User: The target is a Panacea domain-containing protein from Gammaproteobacteria, possibly just one domain of it.

Target sequence: MFKPNKTKQMIGYFIEKSDGEINYTKLLKLLYISDRISLDKRGFPMTYDSYFSMKNGPVLSNTYNQIKDTKTNGSGSCEWRSNLHRSEKNQYYVTWTGDYEYELLSKADLNIMKDVWEEFGKYDVWKLIEHVHTFQEWEHPGTSSRPIPYQKLLTTLGYDEDEAQEIAEEISNEKSIKEFLKNL

Starting minibinder: MDEKIEKLLEEVKEKLDKKDFEGLSEEEKEIINAIYYILFEMPEEEMKKFFEKKPEEAIEFLEKVLKVLKKQ

Here is the predicted structure of the unmutated complex.
Amino acid sequence: MFKPNKTKQMIGYFIEKSDGEINYTKLLKLLYISDRISLDKRGFPMTYDSYFSMKNGPVLSNTYNQIKDTKTNGSGSCEWRSNLHRSEKNQYYVTWTGDYEYELLSKADLNIMKDVWEEFGKYDVWKLIEHVHTFQEWEHPGTSSRPIPYQKLLTTLGYDEDEAQEIAEEISNEKSIKEFLKNL
Amino acid sequence: MDEKIEKLLEEVKEKLDKKDFEGLSEEEKEIINAIYYILFEMPEEEMKKFFEKKPEEAIEFLEKVLKVLKKQ
Repeated sequence: MFKPNKTKQMIGYFIEKSDGEINYTKLLKLLYISDRISLDKRGFPMTYDSYFSMKNGPVLSNTYNQIKDTKTNGSGSCEWRSNLHRSEKNQYYVTWTGDYEYELLSKADLNIMKDVWEEFGKYDVWKLIEHVHTFQEWEHPGTSSRPIPYQKLLTTLGYDEDEAQEIAEEISNEKSIKEFLKNL
Repeated sequence: MDEKIEKLLEEVKEKLDKKDFEGLSEEEKEIINAIYYILFEMPEEEMKKFFEKKPEEAIEFLEKVLKVLKKQ
């Protein structure tokens, strides 16, 4: 289940590292790489978002929709609109106002994001897009986006098929829902 | 895709990663907004058609984009 408040704090982390503004396509890739590393090392993501293959690489679906709603006039439906804004200087950048808060981020979460920033923070957006295009789970979308299921991503990372399916069901809370429905 | 178009696009991408386009005329802003839309929002198949169907016009457009980017 997507974790919007935790994802907001992850966004704030990368914007703070970028001195208050960042290209939002670059931001989305840093978030994706953070989730990918978390899945690889820990067997669960940080955002719990849905992933799609798009022209410029994998995208966090709910996060991307929220960012698109940041419009410069502040009248959008972005639930993070008290802090996250579309830049007036360049509409492909986002900015931050107010304090950065990290209480929903564990030490392990922060260490992952720190490592991501240290390696990829200096990449321009095009180099980062090139990098994420090398990820095996990314499929060329053609005329529409293509989903990247957690099971597929996990097998790409080296989990066997049964293990990946079990983890994917835990991430979606599908196992608990199925158990509840069985007992009705 | 035409080799000249690919080379122009590479140069555009190198210069386009700017935070601030203050001081541009309305026409120049439209040019910058158009290339951003093409690269970040336009579906890939539509983008390929744009550059392949009328390559001379695509080159002229990219040269206009570079002229704007080089002013900064």

Where is the site?

Model: It spans target helix residues such as T25, V125 and W126, strand residues N23 and Y93, and loops carrying K55–N56, K89–Y92 and H140–T143. All structures and outcomes here are computed, not measured. Each mutant is compared with the template, the best design so far, and every swap is in the binder.

User: Is E44→Y, in helix 3, enhancing, neutral or detrimental for affinity?

Model: Neutral, as predicted. Tyrosine still rests against target K55 and H140 but loses glutamate's hydrogen bond to H140, which seems dispensable here.

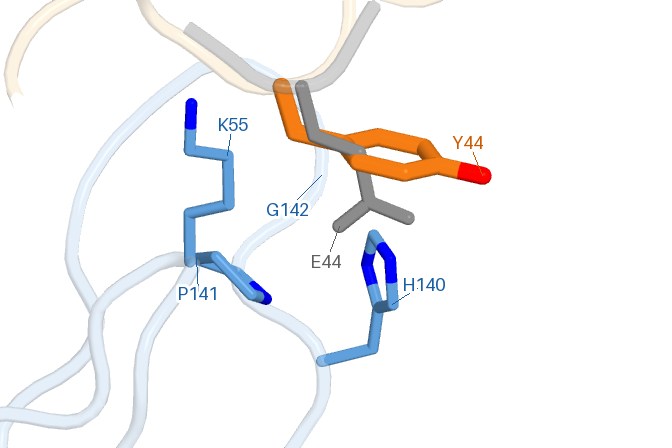
E44→Y beside target K55, H140, P141 and G142, with the old side chain gray, the new one orange and target residues blue. These views use one predicted model apiece and draw its polar contacts as dashes; only those that persist from model to model count as bonds in the text.

User: Where does F40→K, in helix 2, land relative to the template?

Model: Below it in the predictions, with no reliable pose. F40 sits against target T25, V125 and W126, a largely nonpolar patch that probably suits a ring better than a charge.

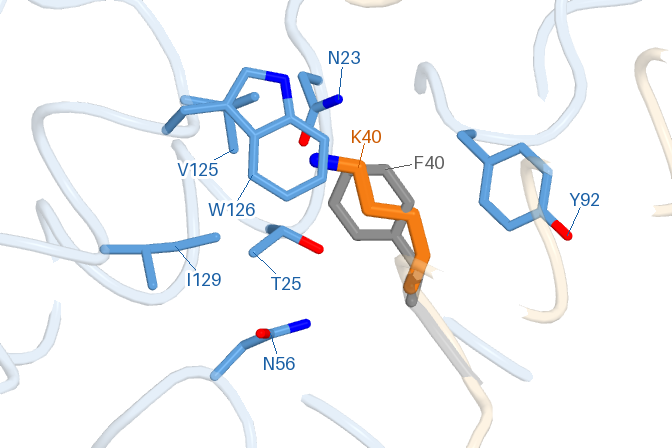
F40→K laid onto the template's pose, near target T25, V125 and W126.

User: Does I38→D, also in helix 2, damage binding?

Model: It does; predicted binding suffers badly, and the mutant's placement is uncertain. I38 hydrogen-bonds to target K55 only through its backbone. Its side chain may support the binder's own fold, which aspartate, charged and poor at forming helices, could upset.

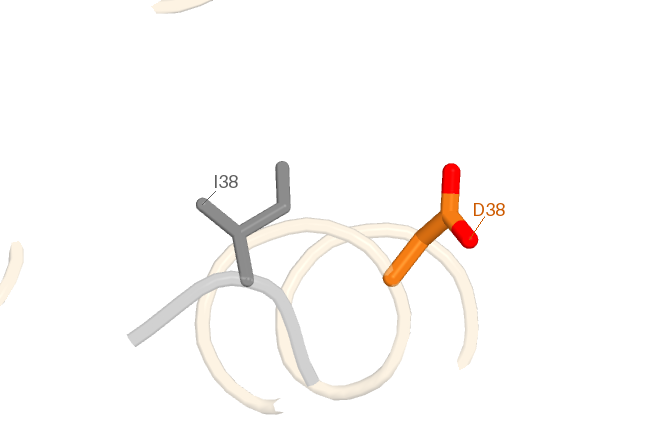
I38→D laid onto the template's pose, with no target residue close enough to draw.

User: Does the loop swap F21→L raise binding?

Model: It doesn't; predicted binding is flat. F21 only grazes target K89 and N90. Leucine packs against N90 and forms a backbone hydrogen bond with K89, but binder E22 nears target E88, and those like charges may cancel the benefit.

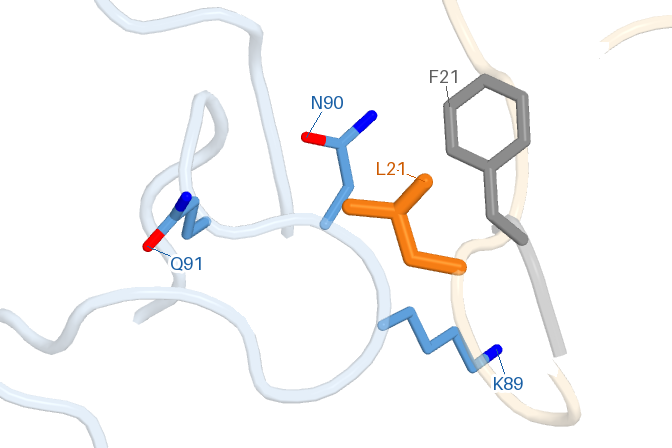
F21→L beside target K89, N90 and Q91.

User: How would you classify Y37→L, in helix 2?

Model: Neutral in the predictions. Either side chain just brushes target Y92, so the ring appears to add little. A new salt bridge between binder D20 and target K89 brings no clear gain.

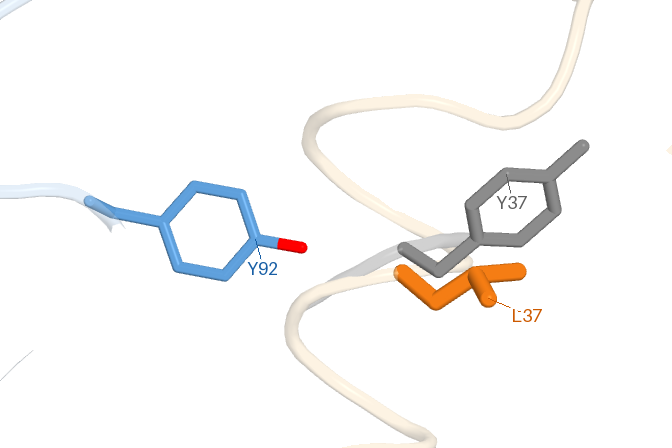
Y37→L beside target Y92.

User: Where does the loop swap D20→S land?

Model: Above the template in predicted binding, so it becomes the new template. Aspartate and serine both lie against target K89, and the contacts leave the gain unexplained.

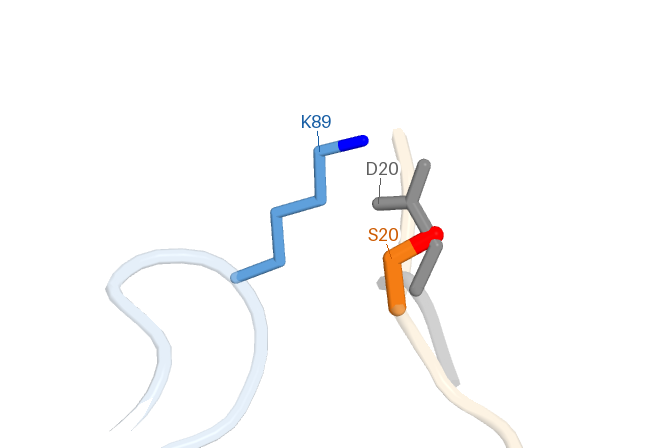
D20→S beside target K89.

User: Does Y36→I, in helix 2, hurt binding?

Model: It does; predicted binding falls steeply. Tyrosine packs on target Y92 and hydrogen-bonds to target N90. Isoleucine keeps the packing but has no polar group for that bond, and binder D17 also loses its bond to target N23. Nonpolar contact alone seems insufficient here.

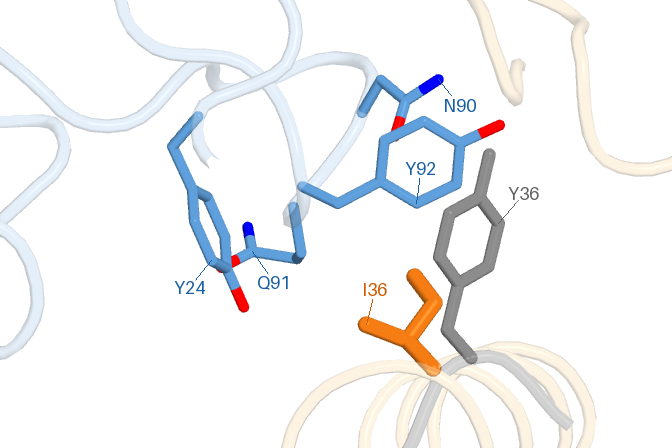
Y36→I among target Y24, N90, Q91 and Y92.

User: Does M47→E, in helix 3, raise binding?

Model: It does, by prediction, and this mutant becomes the template. Methionine only leans on target K55, while glutamate adds a salt bridge, the likely source of the gain. Binder E44 also picks up contacts with target H140 and the G142 backbone.

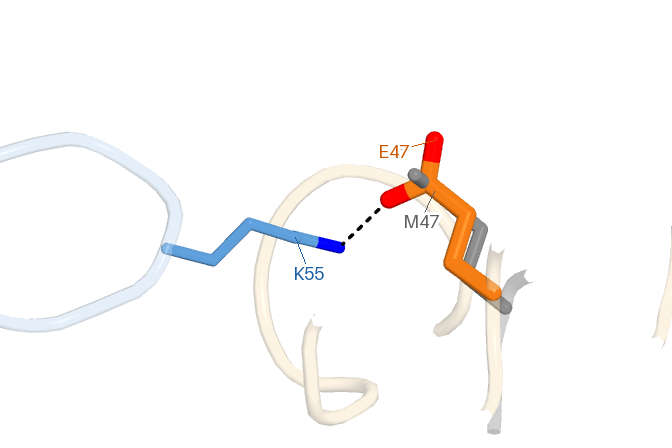
M47→E beside target K55.

User: How do you classify K13→Y, in helix 1, together with F21→L?

Model: Strongly detrimental, as modelled. Y13 still touches target W126 but loses the backbone hydrogen bond K13 makes to it, while L21 again engages target K89 and N90. Binder D17 and E44 lose bonds to target N23 and G142, respectively. F21→L alone is neutral on an earlier template, so suspicion falls on the bulky tyrosine, though it is untested by itself.

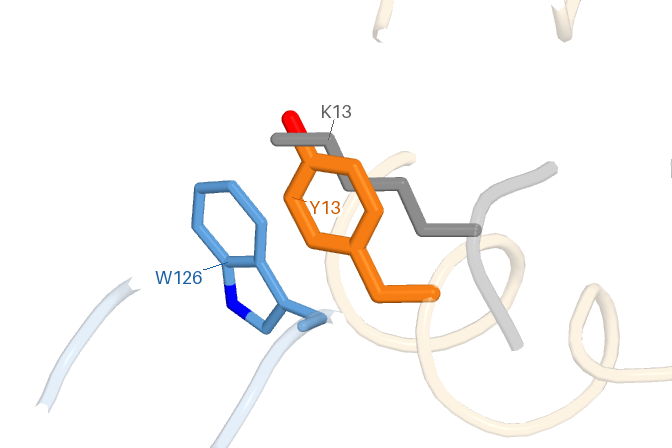
K13→Y beside target W126.

User: Where does E44→R land?

Model: Far below the template in the predictions. Arginine stays against target K55 and H140, but the hydrogen bonds to H140 and G142 disappear, and binder E45 and E47 lose packing on the target. Since uncharged tyrosine is tolerated earlier without the H140 bond, a positive charge beside K55 is the likelier problem.

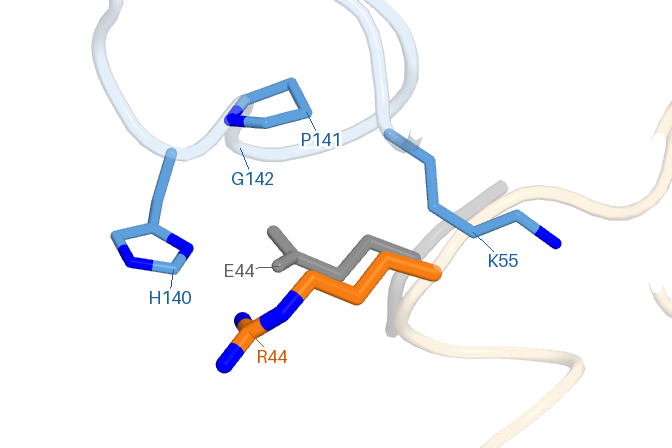
E44→R beside target K55, H140, P141 and G142.

User: Does L16→M, in helix 1, combined with Y37→D damage binding?

Model: It doesn't; predicted binding improves greatly, and both swaps enter the template. L16 has no consistent target contact, whereas flexible methionine reaches target W126. D37, like the tyrosine, only skims target Y92. Binder E41 gains a salt bridge to target K68, outweighing, perhaps, losses such as binder K13's backbone bond to W126. Neither swap is tested alone, so neither can take the credit.

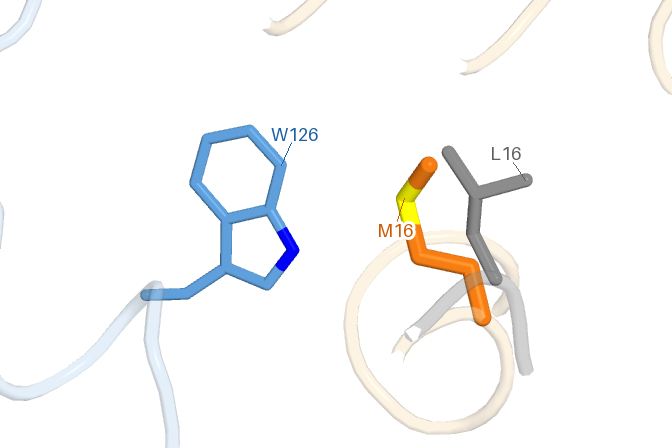
L16→M beside target W126.

User: Does L39→F, in helix 2, raise binding?

Model: It doesn't; it lowers predicted binding. Both residues pack on target W126 and hydrogen-bond through their backbone to target K55 and N56. However, the salt bridge from binder E41 to target K68 is lost, possibly because the larger ring nudges the helix.

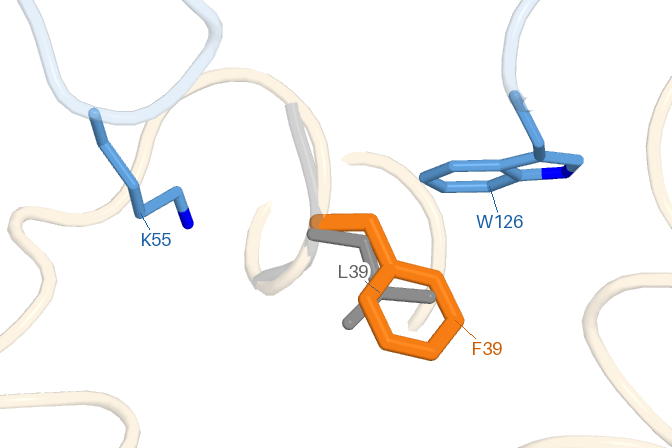
L39→F beside target K55 and W126.

User: Is N33→L, in helix 2, enhancing, neutral or detrimental?

Model: Detrimental, by prediction. Asparagine hardly meets target Q91 and Y92 in this template, while leucine packs on both. Binder K19 loses contact with target E21, but the cause of the decline is unclear. Extra packing doesn't guarantee a gain.

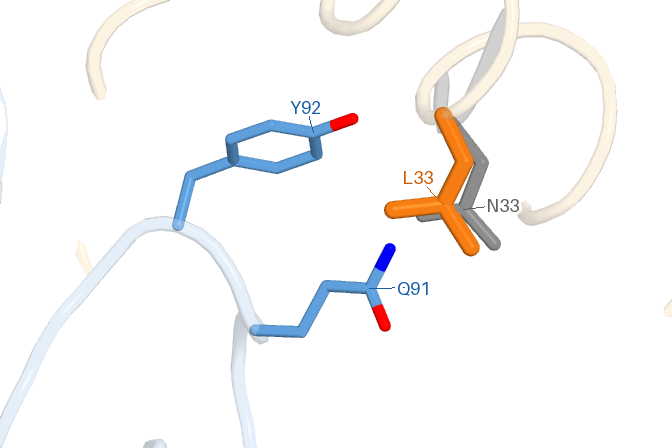
N33→L beside target Q91 and Y92.

User: Where does the loop swap D17→L land?

Model: Below the template, as computed. Aspartate hydrogen-bonds to target N23 and Y93 and touches target V125. Leucine's side chain cannot make those bonds and settles against target D124 and W126 instead, apparently a poor trade.

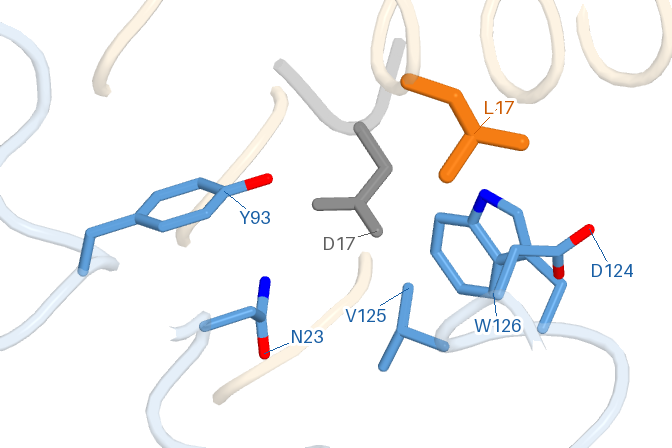
D17→L among target N23, Y93, D124, V125 and W126.

User: Does I38→Q together with the loop swap P43→D damage binding?

Model: It does; predicted binding drops sharply. Q38 keeps the backbone bond to target K55. P43 only grazes K55, and D43 just as lightly touches K55, G142 and T143, so the contacts don't account for the drop. A polar residue at 38, echoing I38→D, or the loss of proline's rigidity could unsettle the binder, but the effects can't be separated.

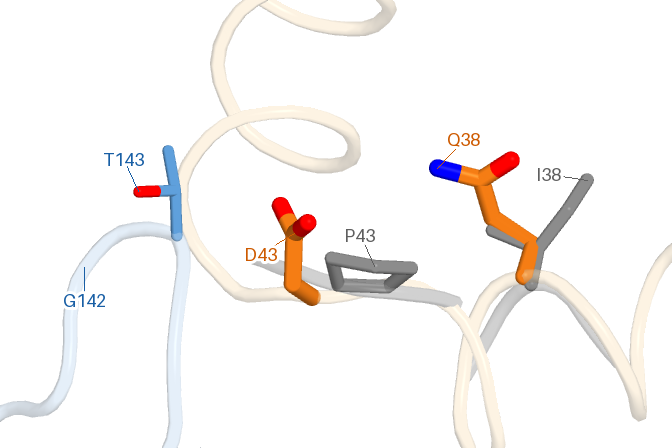
P43→D and I38→Q, with target G142 and T143.

User: Does the loop swap K19→F together with F40→V raise binding?

Model: It doesn't; predicted binding is far lower. F19 gives up lysine's packing on target E21 and Y93 and makes a backbone bond to target N90. The smaller V40 keeps target W126 and adds a backbone bond to target N56, but no longer reaches T25 or V125. Binder D17 also loses its hold on target N23, Y93 and V125. Either swap could be responsible.

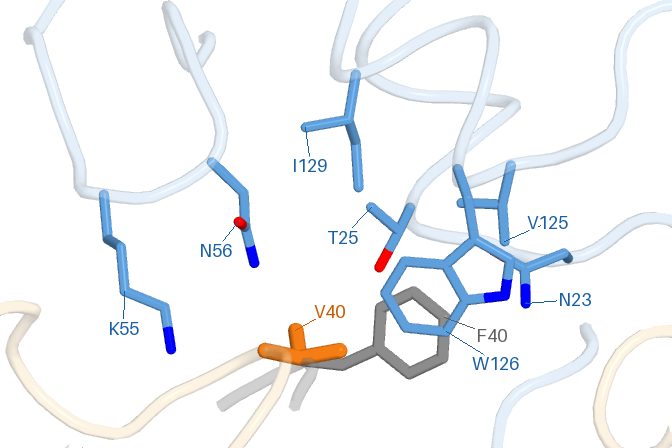
F40→V among target N23, T25, K55, N56, V125, W126 and I129.

User: Which design is best overall, and what does this target want?

Model: The best carries L16→M, D20→S, Y37→D and M47→E. It is predicted to bind far better than the start, with a confidently modelled interface.

Final sequence: MDEKIEKLLEEVKEKMDKKSFEGLSEEEKEIINAIYDILFEMPEEEEKKFFEKKPEEAIEFLEKVLKVLKKQ

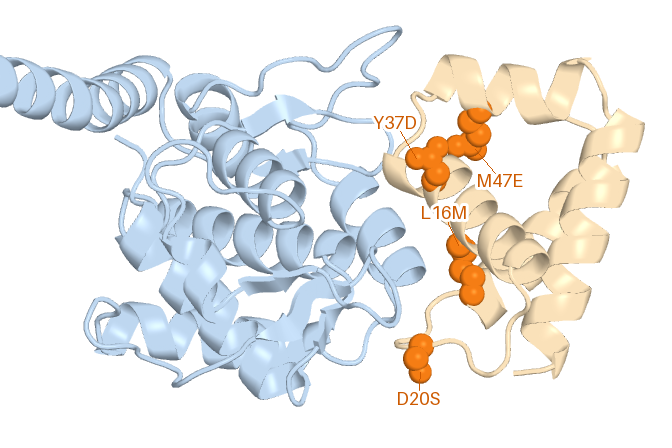
The final complex, with the target pale blue, the binder pale orange and the side chains that differ from the start as orange spheres.

Model: The predictions favor nonpolar packing around target W126, with phenylalanine at binder position 40, leucine at 39, and M16 and the long chain of K13 alongside. They favor hydrogen-bonding side chains at binder 17 and 36: aspartate for target N23 and Y93, and tyrosine for target N90 and Y92. They also favor acids facing the target's lysines, E47 for K55 and E41 for K68, while the backbone of binder 38, 39 and 42 holds K55. Serine is preferred over aspartate at binder 20, and positions 21 and 37 appear tolerant.

In the binder, the predictions argue against positive charge at 40 or 44, a ring at 39, and purely nonpolar replacements at 17, 33 or 36. They also favor keeping isoleucine at 38, even though its side chain stays clear of the target.